The target is a bacterial thymidine kinase: MGRIELIIGCMYSGKTTEFMRQIMMYKTLSKKIIILTHSNDNRYSQSGNISTHNREMMDAVATTSLNDIVAKTEYKEAQVVFIEEAQFFPDLFDFTIMAANQDNKIVVVCGLDGDFQLNPFEQVLRLVTHSESVKKLNALCKKCGDGTPACFSKRIVTSQERELVGSDGVYEALCRKHYYS

The starting design is a 68-residue minibinder: MSTFEILNGIMEIVRENPDASPEEVYELFKEYYRRESGESDEEVDEFAEEMKEVVLEFIEDYRRRRRQ

Every structure here is predicted, and every verdict on binding is computed from those models rather than measured.

The site centres on a target helix carrying Thr16, Thr17, Met20, Arg21 and Met24. The binder's third helix lies along it, while its first helix reaches the target's Phe19, Met20, Met58 and Glu84. Each round mutates the best design so far, and mutations carry forward only if the result improves on it.

Round 1 tries Glu50→Lys and Glu57→Pro in the third helix. Glu50 hydrogen-bonds to target Thr17, and Glu57 rests against target Met24. With the pair, predicted binding weakens sharply. Lys50 only grazes Thr17, Pro57 makes no lasting contact, and the binder shifts. Both the lost hydrogen bond and proline's tendency to disrupt helices could contribute.

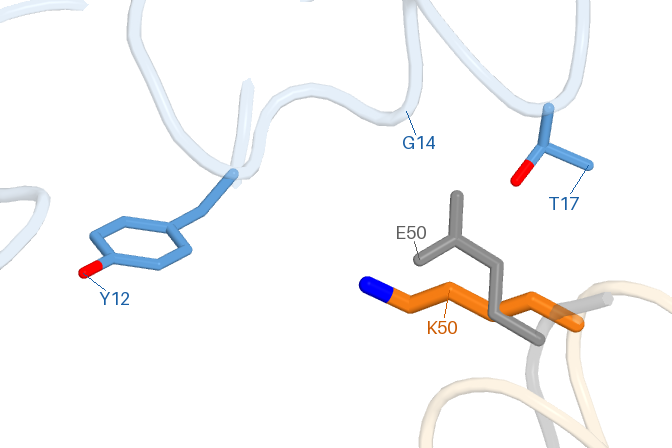
Glu50→Lys, with the old side chain in gray, the new one in orange, and target Tyr12, Gly14 and Thr17 in blue. In every panel, a dashed line is a polar contact in that particular model; the discussion ignores those that don't recur across predictions.

Round 2 pairs Glu46→Ala with Glu57→Lys, at residues that respectively form a salt bridge with target Lys142 and touch target Met24. The model suggests a much worse binder. Ala46 cannot make the bridge and Lys57 hardly reaches Met24, so either loss may matter.

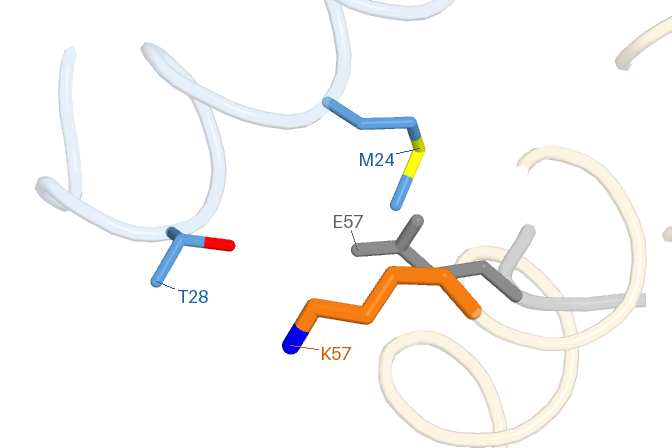
Glu57→Lys beside target Met24 and Thr28.

Round 3 combines Ser2→Phe, Glu46→Phe and Tyr62→Trp. Ser2 skims target Thr37 and Glu84, Glu46 pairs with target Lys142, and Tyr62 hydrogen-bonds to target Glu56. Computed affinity falls steeply. The binder moves, and although Phe2 meets target Thr37 and Tyr44, the other new rings find no stable partner. The added packing apparently cannot replace the polar links.

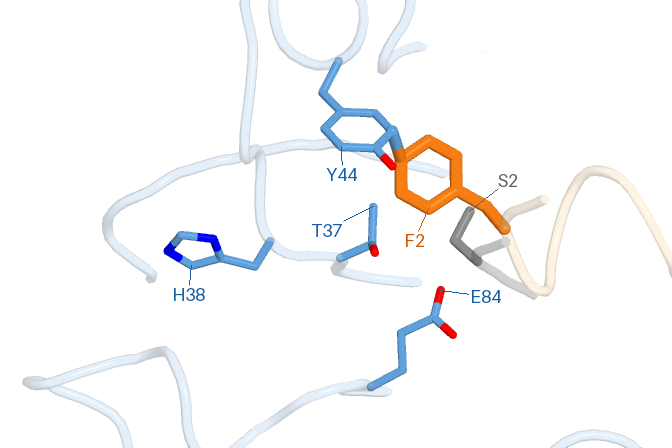
Ser2→Phe among target Thr37, His38, Tyr44 and Glu84.

Round 4 makes Met11→Lys, at a first-helix position with no consistent contact, and Asp61→Ser, which sits against target Met24. Predicted binding heads far downward. Lys11 reaches target Met57, but Ser61 nearly leaves Met24 and binder Glu50 loses its hydrogen bond, suggesting a poorly seated third helix.

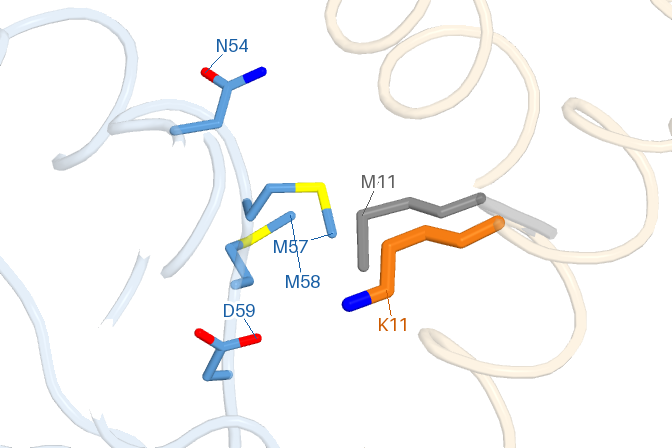
Met11→Lys near target Asn54, Met57, Met58 and Asp59.

Round 5 brings Glu43→Arg, Glu46→Asp and Phe58→Ile. Glu43 touches target Tyr12 and Asp168, Glu46 target Lys142, and Phe58 target Met24. Built into the best design so far, these mutations roughly preserve modelled binding and are not kept. Asp46 retains the salt bridge and Ile58 still covers Met24, which may explain the tolerance. Arg43 trades one like-charged target neighbour, Asp168, for another, Lys142.

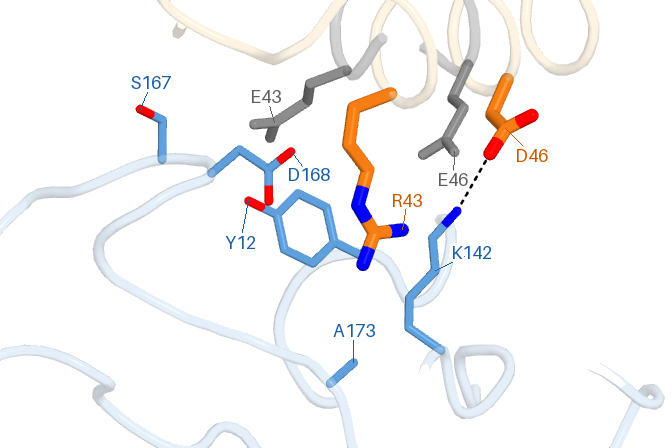
Glu43→Arg and Glu46→Asp with target Tyr12, Lys142 and Asp168.

Round 6 tests Glu39→Asp, at a loop position with no regular partner, and Glu43→Leu, beside target Tyr12 and Asp168. With both, predicted binding holds about steady. Leu43 keeps those contacts without the charge, but Asp39 now sits near Asp168, so the repulsion may simply have moved.

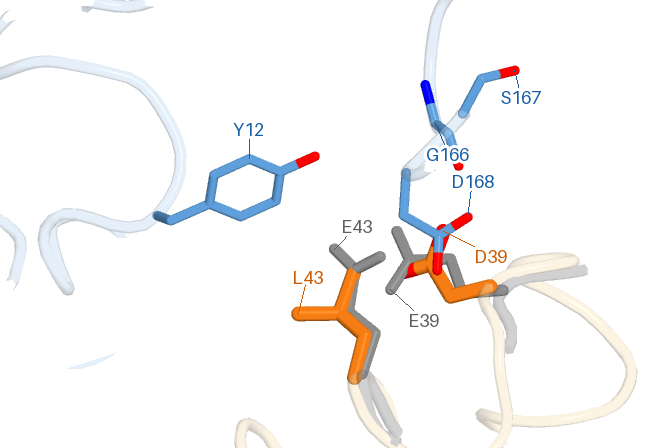
Glu43→Leu and Glu39→Asp with target Tyr12, Ser167 and Asp168.

Round 7 introduces Ser2→Asp, Glu39→Asn and Phe58→Trp. Of the original residues, only Phe58 has a firm contact, with target Met24. This is probably a worse binder, by the model's account. Trp58 spreads across target Ile23, Met24 and Lys27, and Asp2 hydrogen-bonds to target Tyr44. However, Asp2 may repel target Glu84, which loses its bond to the backbone of binder Phe4.

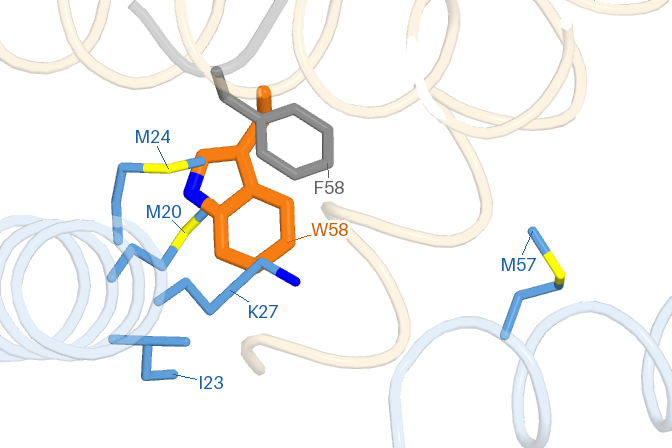
Phe58→Trp among target Met20, Ile23, Met24 and Lys27.

Round 8 makes Glu50→Asp and Phe58→Leu, opposite target Thr17 and Met24 respectively. Predicted affinity drops a long way. Leu58 keeps Met24 and adds target Met57, but Asp50 only brushes Thr17. Aspartate has glutamate's charge with one less carbon, and seems too short for the hydrogen bond.

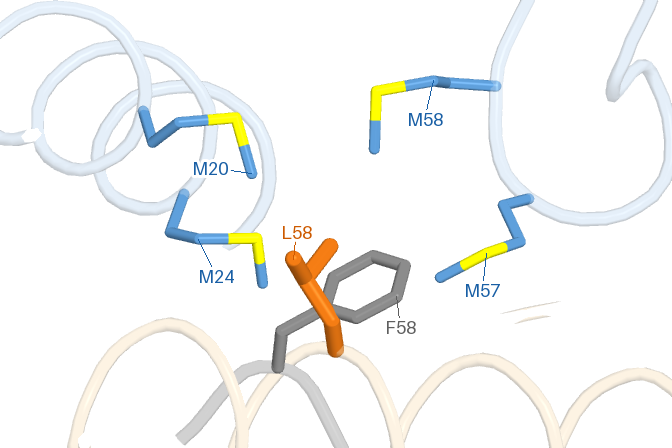
Phe58→Leu with target Met20, Met24, Met57 and Met58.

Round 9 tries Ser2→His, Thr3→Arg and Glu42→Tyr. Thr3 nestles against target Phe19 and Met20 and hydrogen-bonds to target Glu84, while the other two make glancing contacts. Computed binding turns sharply downward. His2 bonds to target Tyr44, Arg3 forms a salt bridge with Glu84, and Tyr42 has no settled partner. The binder shifts, perhaps because arginine is too long for this spot.

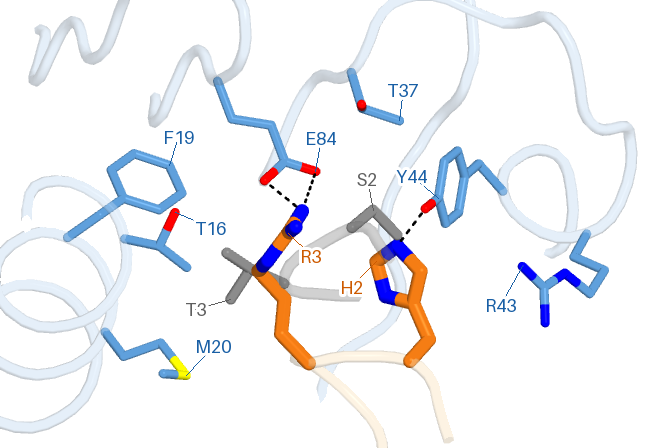
Thr3→Arg and Ser2→His with target Phe19, Met20, Tyr44 and Glu84.

Round 10 combines Ser40→His, Glu50→Thr and Arg66→Asn. Ser40 grazes target Asp168, Glu50 bonds to target Thr17, and Arg66 has no lasting contact. Engineered into the best design so far, they greatly loosen predicted binding. None of the replacements engages the target firmly, and the missing bond to Thr17 is a likely cause.

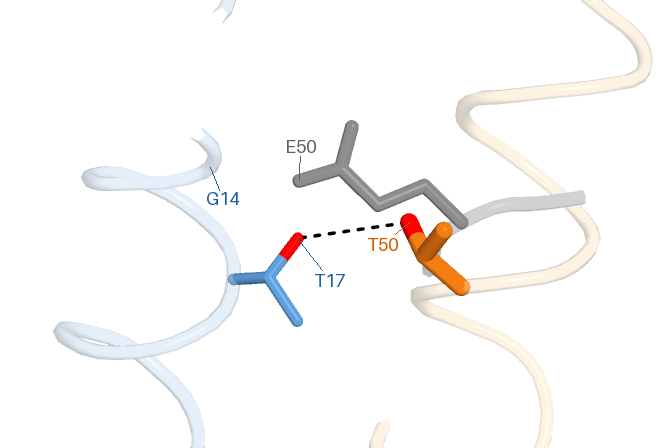
Glu50→Thr beside target Gly14 and Thr17.

Round 11 tests Glu46→Trp, Val54→Ile and Arg65→His. Glu46 pairs with target Lys142, Val54 lies on target Met20 and Arg21, and Arg65 bonds to the backbone of target Lys27. With these mutations, modelled binding weakens. Ile54 keeps valine's partners, Trp46 leans on target Tyr12, and His65 skims target Arg55. The lost polar links are the likelier explanation.

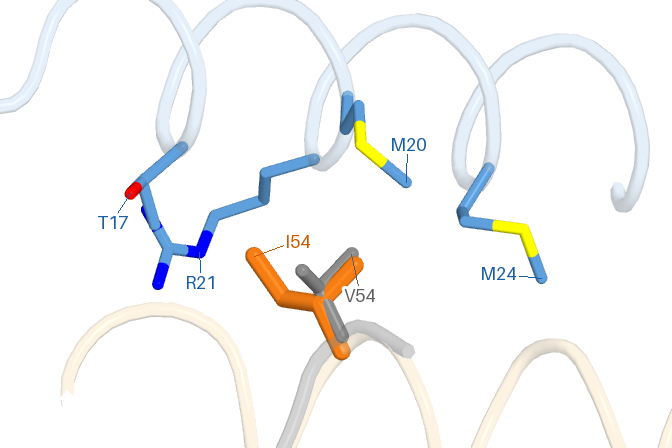
Val54→Ile among target Thr17, Met20, Arg21 and Met24.

Round 12 pairs Ser40→Asn, at the fringe of target Asp168, with Glu50→Leu, at the hydrogen bond to target Thr17. The prediction is a far worse binder. Asn40 makes no consistent contact, and Leu50 lies against target Thr17 and Arg21 as the binder repositions. Nonpolar contact seems a poor substitute for the bond.

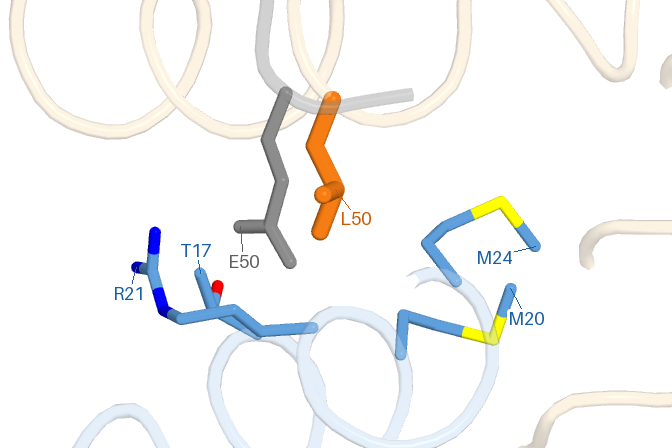
Glu50→Leu near target Thr17 and Arg21, with the old binder overlaid on the new pose.

Round 13 makes Glu46→Leu and Glu50→Tyr, replacing the partners of target Lys142 and Thr17. Expected affinity falls heavily. Leu46 finds nothing to hold, and Tyr50 merely brushes target Thr17 and Leu140. Losing the salt bridge and hydrogen bond together plausibly accounts for it.

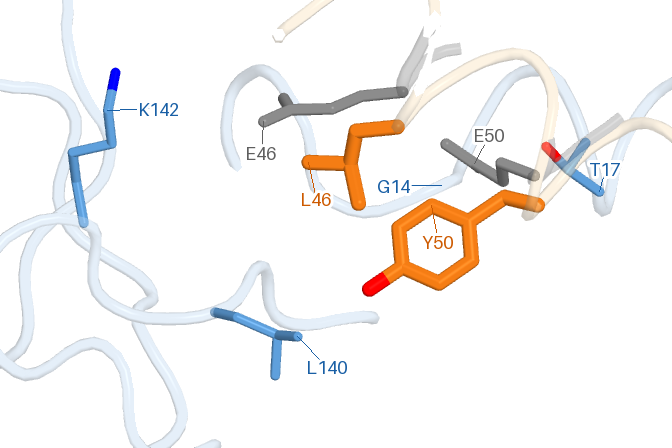
Glu50→Tyr and Glu46→Leu with target Thr17, Leu140 and Lys142.

Round 14 brings Leu7→Ala, Phe58→Leu and Asp61→Glu. Leu7 rests on target Met20 and Met58, and the other two on target Met24. Predicted binding moves steeply downward. Leu58 keeps its contact, but Ala7 scarcely reaches the target and Glu61 disengages. The binder shifts and loses its backbone bonds to target Glu84, possibly because alanine leaves a gap under the first helix.

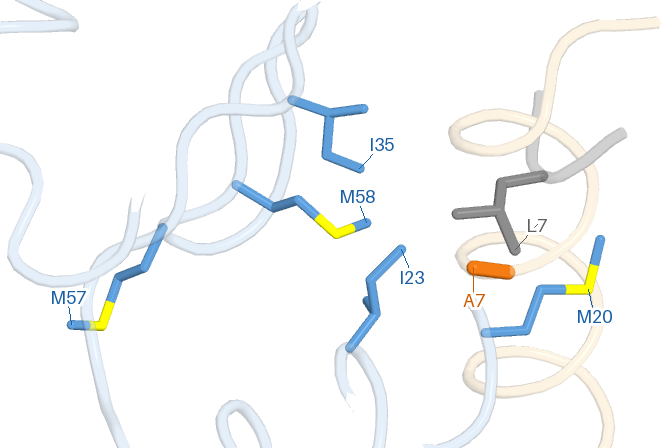
Leu7→Ala among target Met20, Ile23 and Met58.

Round 15 tries Arg15→Lys, Ser40→Arg and Phe58→Tyr. Arg15 has no regular partner, Ser40 skims target Asp168, and Phe58 covers target Met24. Added to the best design so far, they leave computed binding about the same and are set aside. Tyr58 keeps Met24, and Arg40 stays unengaged. In the shifted binder, a salt bridge from Lys15 to target Glu56 may offset lost backbone bonds to target Glu84.

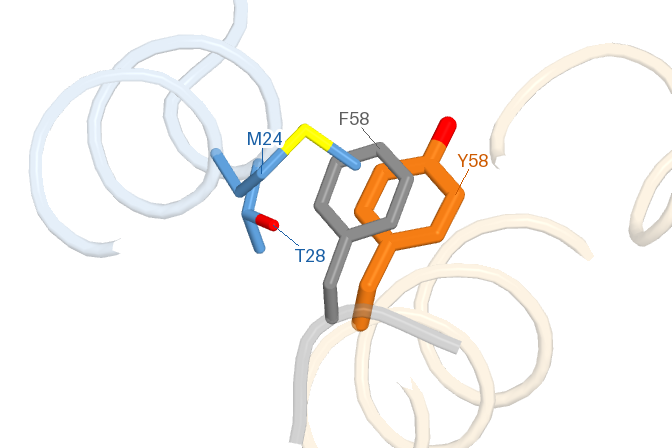
Phe58→Tyr near target Met24 and Thr28, with the old binder overlaid on the new pose.

Round 16 pairs Thr3→Val with Asp61→Glu. Thr3 touches target Phe19, Met20 and Glu84, and Asp61 touches target Met24. With both, predicted binding improves, making this the best design so far. Val3 gives up threonine's side-chain hydrogen bond but keeps the backbone bond to Glu84, and its similar size and nonpolar surface probably suit Phe19 and Met20. Glu61 now reaches target Met57 as well as Met24. Neither mutation can take sole credit.

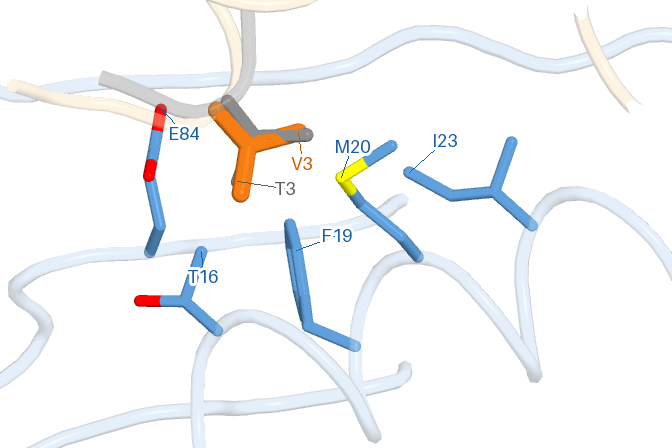
Thr3→Val among target Phe19, Met20, Ile23 and Glu84.

Round 17 adds Glu5→Asn, Glu39→Arg and Glu50→Ile to that design. Glu5 grazes target Arg43, Glu39 sits near target Asp168, and Glu50 bonds to target Thr17. The model points to a much worse binder. Asn5 loses touch, Arg39 forms a salt bridge with Asp168, and Ile50 meets Thr17 without bonding. The binder shifts, and the new bridge apparently cannot cover the losses.

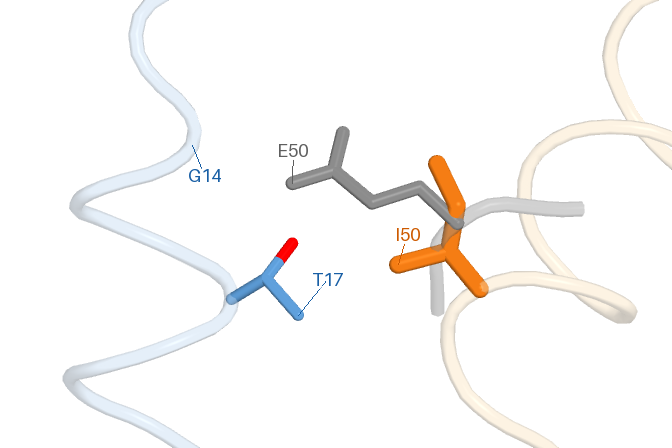
Glu50→Ile beside target Gly14 and Thr17.

Round 18 combines Asn8→Ala, Glu43→Gln and Glu57→Gln. In the best design so far, Asn8 brushes target Thr52, Glu43 forms a salt bridge with target Lys142, and Glu57 rests on target Met24. Predicted affinity rises, and all three are kept. Ala8 tucks against target Ile50 and Met58, Gln43 meets target Tyr12, and Gln57 keeps Met24. Binder Phe4 and Met11 also gain contact with Met58, so the first helix may sit more snugly, though the mutations' effects cannot be separated.

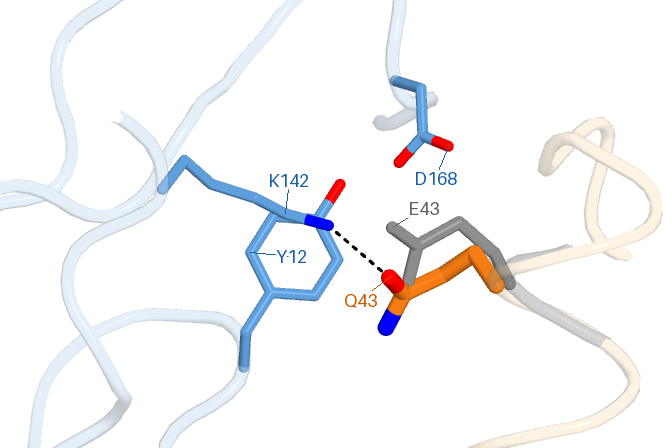
Glu43→Gln with target Tyr12, Lys142 and Asp168.

The best design overall carries Thr3→Val, Asn8→Ala, Glu43→Gln, Glu57→Gln and Asp61→Glu. It has a confidently modelled interface and is predicted to bind far better than the start.

Its sequence is: MSVFEILAGIMEIVRENPDASPEEVYELFKEYYRRESGESDEQVDEFAEEMKEVVLQFIEEYRRRRRQ

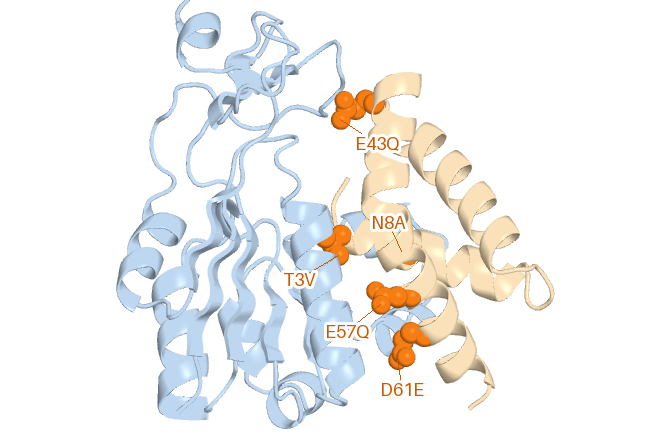
The final complex, with the target in pale blue, the binder in pale orange, and side chains that differ from the start as orange spheres.

So what does this target want? On the binder's first helix, the predictions favor compact, nonpolar Val3 against target Phe19 and Met20, with aromatic Phe4, small Ala8 and Met11 gathered around target Met58. The backbones of Val3 and Phe4 hydrogen-bond to target Glu84.

On the third helix, they favor a hydrophobic stripe of Phe47, Met51, Val54 and Phe58 along the target helix from Thr16 to Met24. Neutral Gln43 and Gln57 flank it, and Glu61 pairs with target Lys27. The clearest preference is for Glu50 and its bond to target Thr17: every design that replaces it fares far worse, although each also carries other mutations.

The predictions also argue for keeping an acid at binder position 46, and against arginine at 3, alanine at 7, and proline or lysine at 57, with the same caveat. Across these rounds, a new salt bridge or a bigger ring is no guarantee of better predicted binding, particularly when established contacts are lost along the way.